Fitting a nanobody to bacterial thymidylate synthase

How does a binder grip a surface where charged side chains, greasy patches and exposed backbone lie side by side? That is the problem posed by this site on bacterial thymidylate synthase, where helices and loops present arginines and glutamates among tryptophan, leucine and methionine. Covering nonpolar groups is generally favorable, but polar groups that lose their water need new partners.

The target sequence is: MQITHLLEYTSRTQLRQWLAENHQTAKECWVTVNRSKQPRTDCIPYVEAVEEALCFGWIDSTVKRLPDGRCAQRLSPRRKSSHWTDLNLQRCRSLAERGLMTEAGWQAMPE

The starting nanobody is: EVQLQASGGGLVQAGGSLRLSCAASGSFSYIYAMAWYRQSPGKERELVAKSYRRFTDLADSVKGRFTISNDAAKNTVDLQMNSLKPEDTAVYYCNAQDSTFTPDTPETYEVWGQGTQVTVSS

The two are predicted to dock like this:
Amino acid sequence: MQITHLLEYTSRTQLRQWLAENHQTAKECWVTVNRSKQPRTDCIPYVEAVEEALCFGWIDSTVKRLPDGRCAQRLSPRRKSSHWTDLNLQRCRSLAERGLMTEAGWQAMPE
Amino acid sequence: EVQLQASGGGLVQAGGSLRLSCAASGSFSYIYAMAWYRQSPGKERELVAKSYRRFTDLADSVKGRFTISNDAAKNTVDLQMNSLKPEDTAVYYCNAQDSTFTPDTPETYEVWGQGTQVTVSS
């Protein structure tokens, strides 16, 4: 799978803006993330990228390591039949409590 | 500006039931949470039940006795209170949290309704 249109963001707010504008029309995005425990300022913490995806009914999938040690995380719309983990359900609850969930995120959640 | 209208309070015997209802009206962006708080004289206001669309929280003291339900399309929240005890006596306040869904920085603010008295007699 080729990385196309890599989003080199440093904050979750930038990713949220992209998803707000593109979540209905785009088939995917790749975003630079930090998947390690060591803090980085040149990319988004992985969990924050997953949280923003969930807010818009998207999900993380394939990941690729970049030559500079960051990761490129693929995000795409959830399929209706996709499996929901307990962790992602807990994340959605936290996002709801923080007022971050959008209508698209609610529509993607199981009944 | 958001307005909250609460109803359903009153006097009831211990063991009885009441249903409180609250509706939001006016100018709001997106009400993402509605809740019931209560306050007894001389005590701090405490959360009784809160609803975030499909998720709910209940205070430990009311679990198994109270149920919160909402209708997001109408921006209403109801509190069904069963097996009432004298210690449930309080003024009950409806609360709503409104969120602006701006792509850059969502801002939230909360609104309080007028209280409604619930009195549970021995």

All structures and outcomes here come from a structural model, so they are plausible predictions that no experiment has checked. Numbering is sequential along each chain, with no antibody scheme, and residues belong to the nanobody unless marked as the target's. Each design is made from, and compared with, the best so far, called the incumbent.

What does P106L+T108Q do in the CDR3 loop, where P106 rests on target L100 and T108 has no lasting contact? The modelled interface improves, and both edits are kept. L106 still meets target L100, now joined by F101, while Q108 hydrogen-bonds to the backbone of target R98. Glutamine's longer reach and leucine's nonpolar surface may both help.

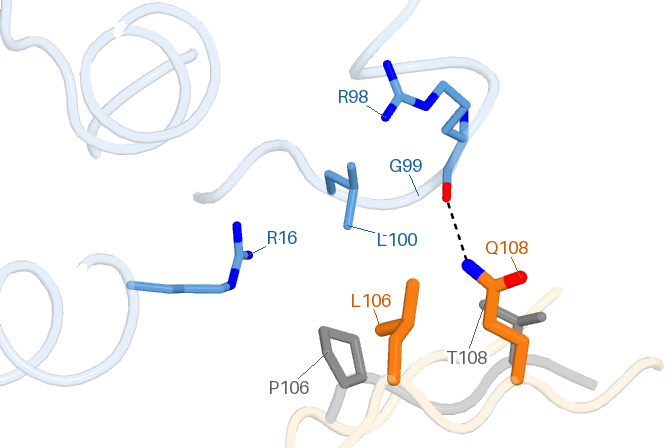
P106L+T108Q beside target R16, R98, G99 and L100, with old side chains gray, new ones orange and target residues blue. Dashes in these pictures mark polar contacts in a single prediction; a bond that most other predictions lack is treated as absent in the text.

How does Y32G+T56Y fare, given that Y32 lies against target G99 and the backbone of T56 hydrogen-bonds to target R93? It is a far poorer predicted binder, with no reliable placement on the target. A flat ring suits the exposed backbone at a glycine, so losing Y32 is a plausible cause, though added bulk at 56 could contribute.

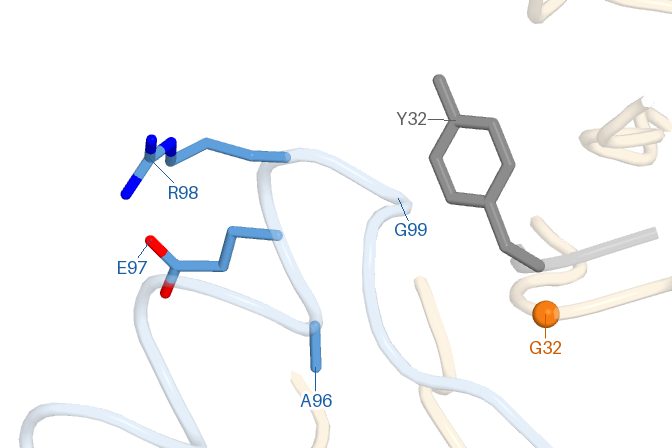
Y32G with target A96, E97, R98 and G99.

What comes of Y52W+F101H, when Y52 covers target A96 and E97 and F101 touches target R16 and L100? The modelled interface holds about level, and the incumbent stays. W52 covers the same pair, while H101 hydrogen-bonds through its backbone to target R16 and also bonds to the backbone of target M101. Y30 loses its hydrogen bond to target W106, so gains and losses may cancel.

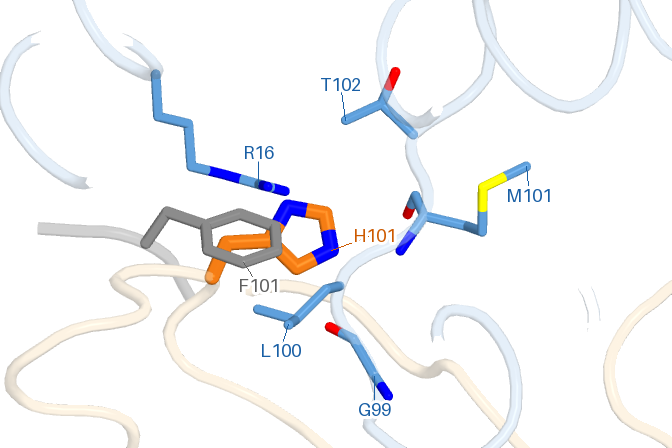
F101H among target R16, L100 and M101.

Does Y30N+T56S matter, with Y30 hydrogen-bonded to target W106 and the T56 backbone to target R93? Predicted binding is about the same, and neither edit is kept. N30 only grazes target G99 and M101, and S56 only brushes target R93, suggesting that neither original bond is essential here.

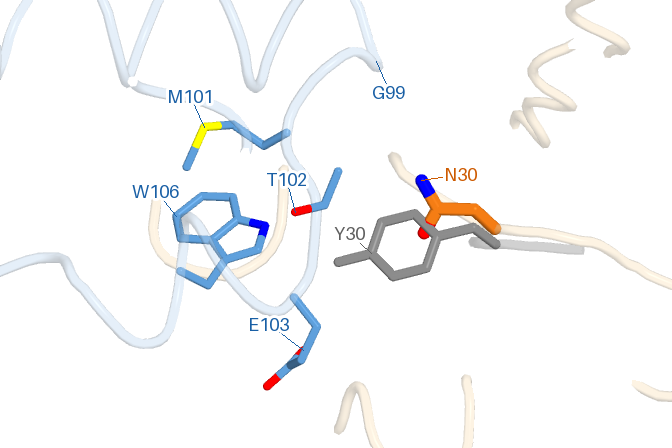
Y30N near target G99, M101 and W106.

What happens with Y52N+Q108D, which replaces the ring over target A96 and E97 and the amide bonded to the backbone of target R98? The modelled interface deteriorates sharply, leaving no trustworthy arrangement. Asparagine offers less packing surface, and aspartate cannot donate a hydrogen bond as glutamine does. Either loss could be responsible.

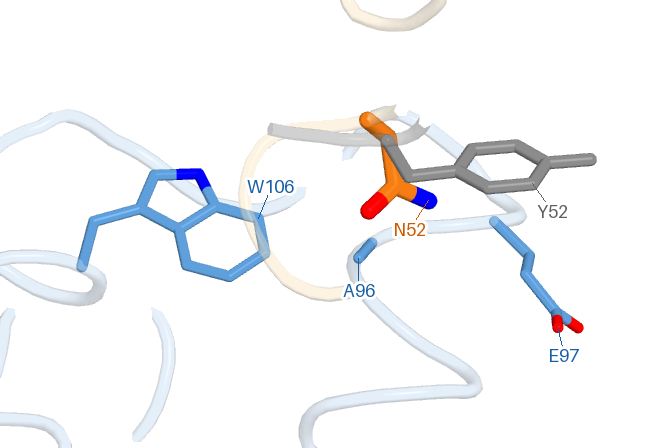
Y52N laid onto the earlier design's pose, with target A96, E97 and W106.

And Y52H+D104G, which changes that same ring along with an aspartate that skims target T13? This is a better predicted binder and becomes the incumbent. H52 keeps target A96 and E97, and G104 remains marginal. F101 gains target Q17 but leaves target L100, and R54 loses a bond to the backbone of target W106. These contacts do not explain the gain, though glycine may let CDR3 settle more comfortably.

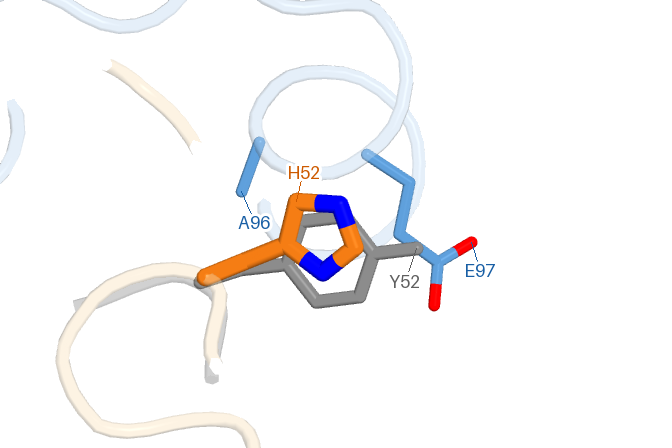
Y52H beside target A96 and E97.

Where does Y32N+R54Y lead, when Y32 covers target G99 and R54 leans on target W106 while bonding to the backbone of target P110? It gives a much poorer predicted binder, which cannot be placed with confidence. A second setback on removing the Y32 ring suggests that it matters, but the lost arginine may share the blame.

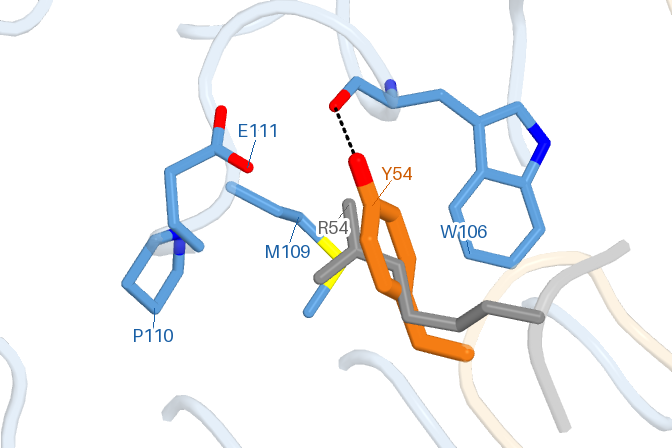
R54Y with target W106, M109, P110 and E111.

What about R54I+F101Q, replacing that arginine on target W106 and the ring now against target T13, R16 and Q17? The modelled interface is no better or worse to speak of, so the incumbent stands. I54 nestles against target W106 and M109, and Q101 bonds to the backbone of target M101. Y30 also gains a bond to target E103, and F55 reaches target C92. These additions may offset what is lost.

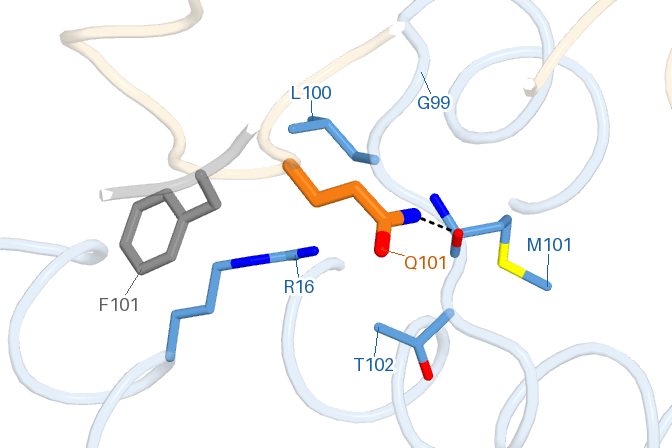
F101Q near target R16, L100 and M101, with the old binder laid onto the new pose.

What follows from Y32W+F55Y, enlarging the ring on target G99 and the one against target R93, A96 and W106? The modelled interface deteriorates greatly. W32 spreads across target E97, R98 and G99, Y55 keeps the same partners, and S99 loses its hydrogen bond to the backbone of target G99. The bulky indole may disturb the close fit there, although the edits are not tested separately.

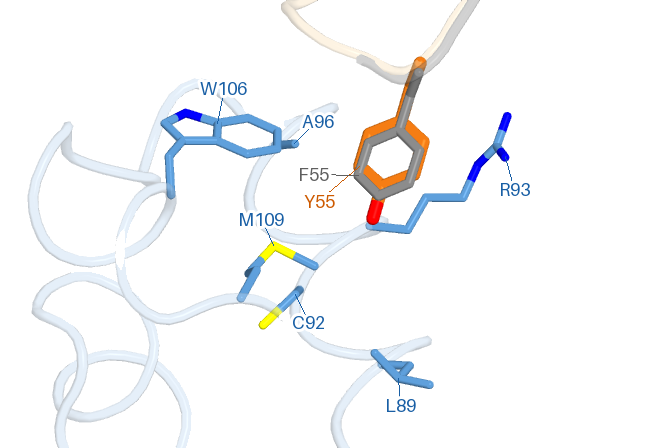
F55Y among target C92, R93, A96 and W106.

How does F55N+F101I compare, with F55 seated on target R93, A96 and W106, and F101 on target T13, R16 and Q17? Predicted binding is far poorer, and no dependable complex emerges. A small amide probably cannot replace a phenyl ring on that largely nonpolar surface, and branched isoleucine may also fit badly at 101.

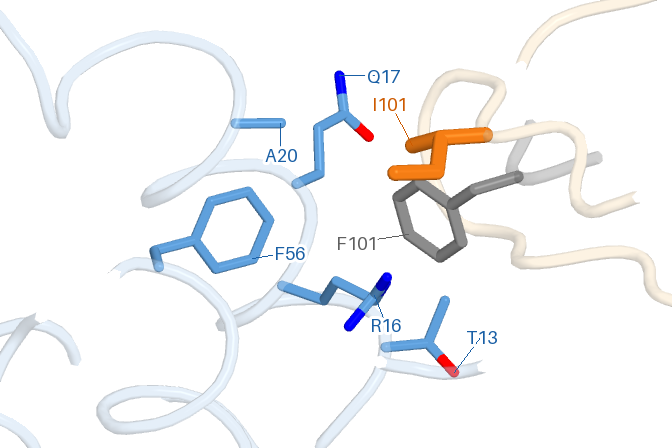
F101I beside target T13, R16 and Q17.

What is the effect of Y30F+L106Y, where Y30 now only skirts target M101, T102, E103 and W106, and L106 meets target L100? The design is a poorer predicted binder. F30 settles on target T102, while Y106 keeps target L100 and bonds to the backbone of target G99. The contacts offer no clear reason for the decline.

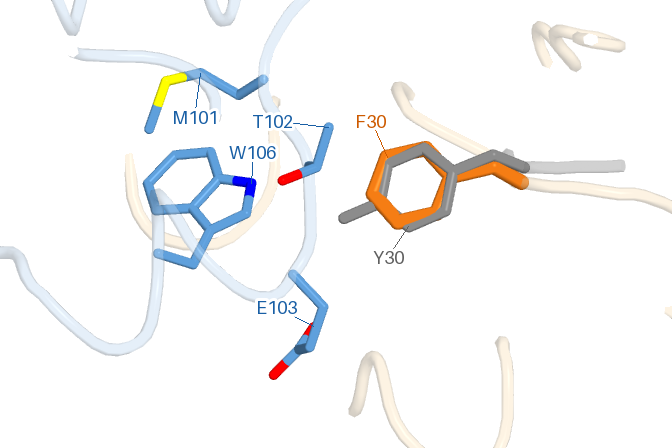
Y30F with target M101, T102, E103 and W106.

Does anything shift with H52Y+F101W, which alters the rings facing target A96 and E97 and target T13, R16 and Q17? Predicted binding hardly moves, and the incumbent remains. Both rings keep their partners, W101 adds a hydrogen bond to target Q17, R54 regains the backbone of target W106, and F55 touches target M109. Both edited positions seem to accept several aromatic shapes.

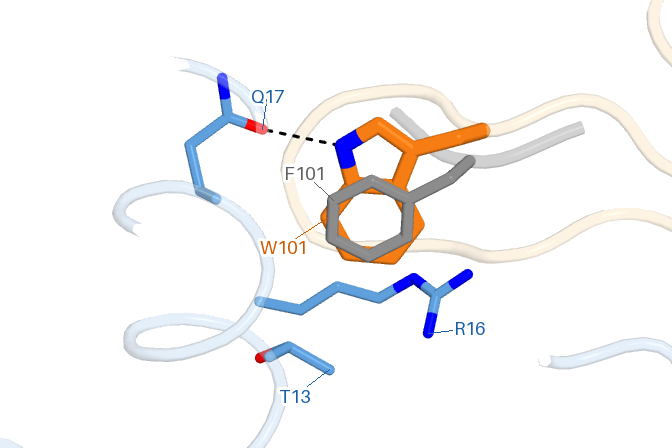
F101W facing target T13, R16 and Q17.

What does R54Y+F101T bring, given R54's hold on target W106 and P110, and F101's on target T13, R16 and Q17? The modelled interface deteriorates severely. Y54 lies against target W106 and M109, and F55 gains target C92, but T101 has no persistent partner. Since the tolerated I54 touches the same pair, the disengaged position 101 may be the difference, though tyrosine at 54 is also suspect.

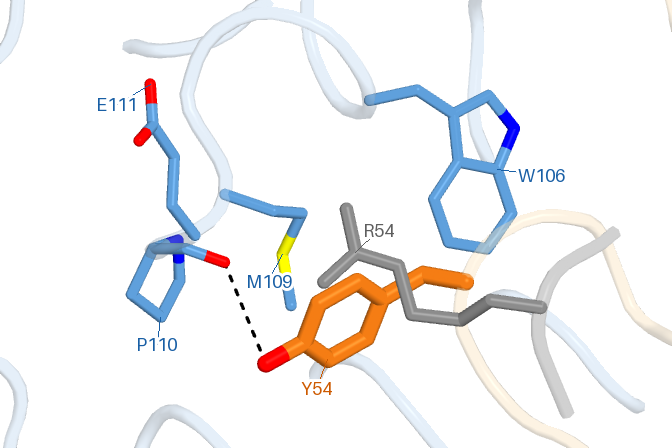
R54Y near target W106, M109, P110 and E111.

How does R53G+F55L turn out, when R53 pairs with target E103 and rests on target W106, and F55 covers target R93, A96 and W106? A far poorer predicted binder results, with no convincing docking. The edits remove a salt bridge and shrink two side chains on the target's tryptophan, which probably undermines the center of the interface.

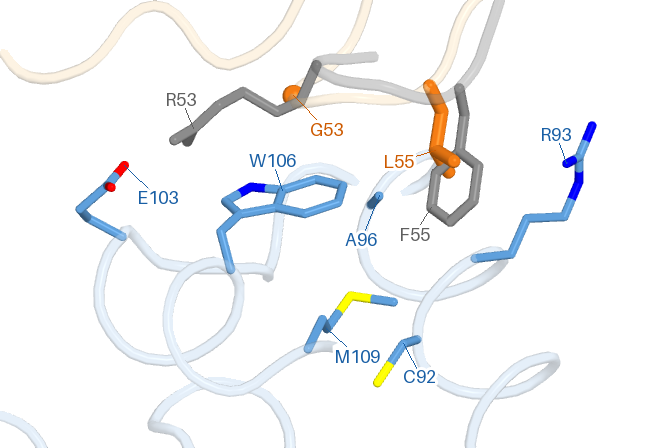
R53G+F55L among target R93, A96, E103 and W106.

What of Y30R+P103Y, with Y30 loosely beside target M101, T102, E103 and W106, and P103 against target Q17? The modelled interface deteriorates. R30 bonds to the backbone of target G99 and M101, and Y32 gains target R98, but Y103 scarcely meets target Q17. Losing proline's packing and rigidity, or stripping water from arginine, may outweigh the new bonds.

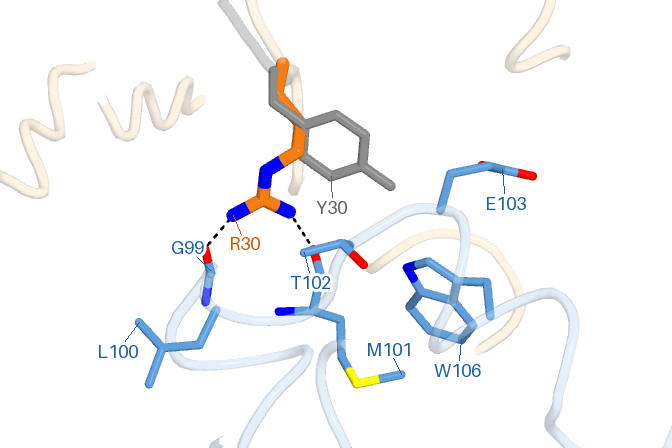
Y30R beside target G99, M101, E103 and W106.

What results from Y32D+G104Q, changing the ring on target G99 and the glycine that brushes target T13? Predicted binding is much poorer, and the nanobody's position becomes uncertain. Aspartate removes the flat surface and would put a negative charge near target E97. That fits the other Y32 replacements, although glutamine could also constrain CDR3.

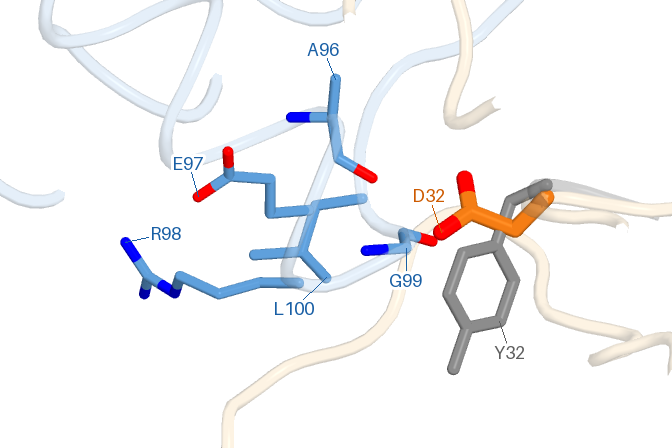
Y32D laid onto the earlier design's pose, with target E97, R98 and G99.

How does F55Y+Y109T do, pairing the ring on target R93, A96 and W106 with a position that makes no regular contact? The modelled interface improves, and both edits enter the incumbent. Y55 keeps those partners, T109 stays unengaged, and Y30 gains a hydrogen bond to target E103. The benefit may be indirect and cannot be assigned to either edit, but it points to W32 as the likelier problem in Y32W+F55Y.

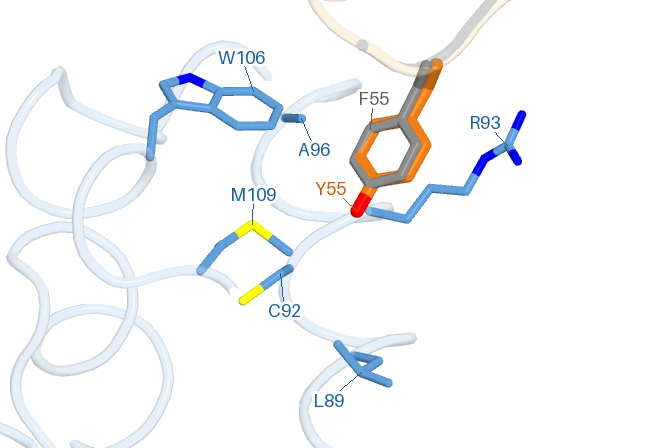
F55Y with target L89, R93, A96 and W106.

What does Y30N+L58Y change, now that Y30 bonds to target E103 while L58 has no stable partner? It yields a poorer predicted binder. N30 merely skims target G99 and M101, Y58 finds no lasting contact, and H52 loses target A96. N30 is tolerated in an earlier design, so either the newer bond has made Y30 more valuable or Y58 may carry its own cost.

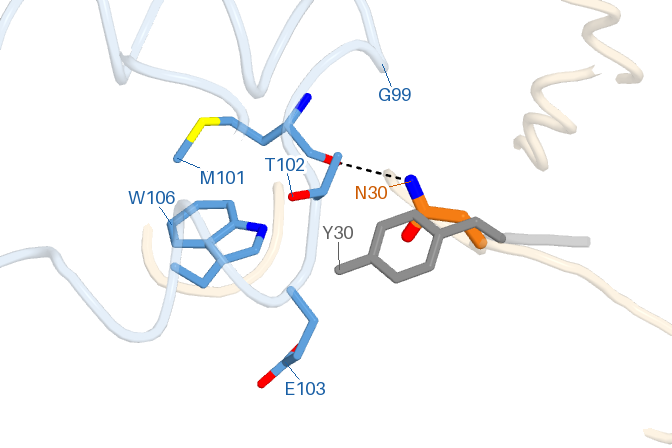
Y30N among target G99, M101, E103 and W106.

And what of D57Q+P103V, where D57 forms a salt bridge with target R93 close to the like-charged target E97, and P103 now only grazes target Q17? The modelled interface comes out about even, and neither edit is kept. Q57 disengages, V103 stays marginal, and the G104 backbone bonds to target Q17. Losing an attraction and a repulsion together may roughly balance.

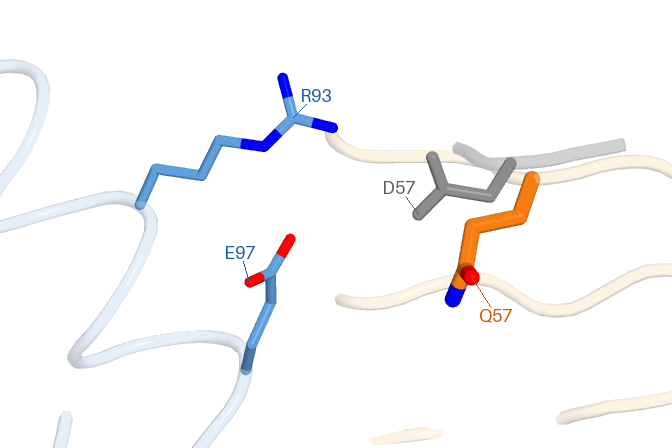
D57Q beside target R93 and E97.

The best design overall carries Y52H+F55Y+D104G+P106L+T108Q+Y109T. It is a far better predicted binder than the start, and its interface is modelled with confidence.

Its sequence is: EVQLQASGGGLVQAGGSLRLSCAASGSFSYIYAMAWYRQSPGKERELVAKSHRRYTDLADSVKGRFTISNDAAKNTVDLQMNSLKPEDTAVYYCNAQDSTFTPGTLEQTEVWGQGTQVTVSS

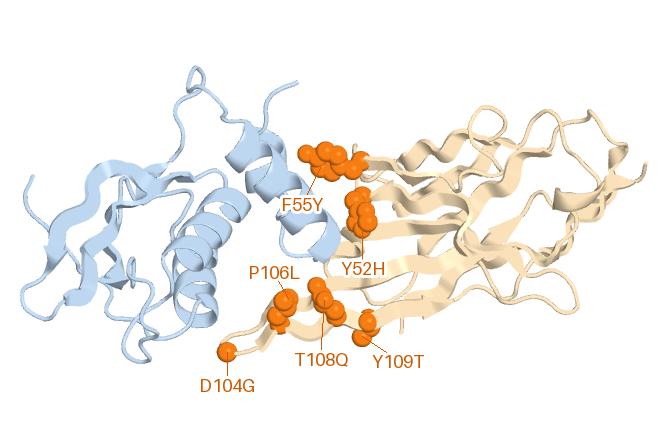
The whole final complex, with the target pale blue, the binder pale orange and side chains that differ from the start as orange spheres.

What, then, does this target want from a binder? The predictions favor rings laid over its helix and adjoining loop: tyrosine at 32 on target G99, histidine or another aromatic at 52 on target A96 and E97, and tyrosine or phenylalanine at 55 on target R93, A96 and W106. Around them, the favored design has R53 and Y30 engaging target E103, leucine at 106 on target L100, and S99 and Q108 bonding to the target's backbone. Glycine at 104 and threonine at 109 accompany gains while making little or no contact.

There is some latitude at the edges, where arginine or isoleucine serves at 54, an aromatic or glutamine at 101, and aspartate or glutamine at 57. The predictions disfavor replacing Y32, removing the rings at 52 or 55, cutting back R53, and placing tyrosine at 54, aspartate at 108, or isoleucine or threonine at 101, though each warning rests on paired edits. Extra hydrogen bonds alone do not reliably improve predicted binding, so preserving the central packing comes first.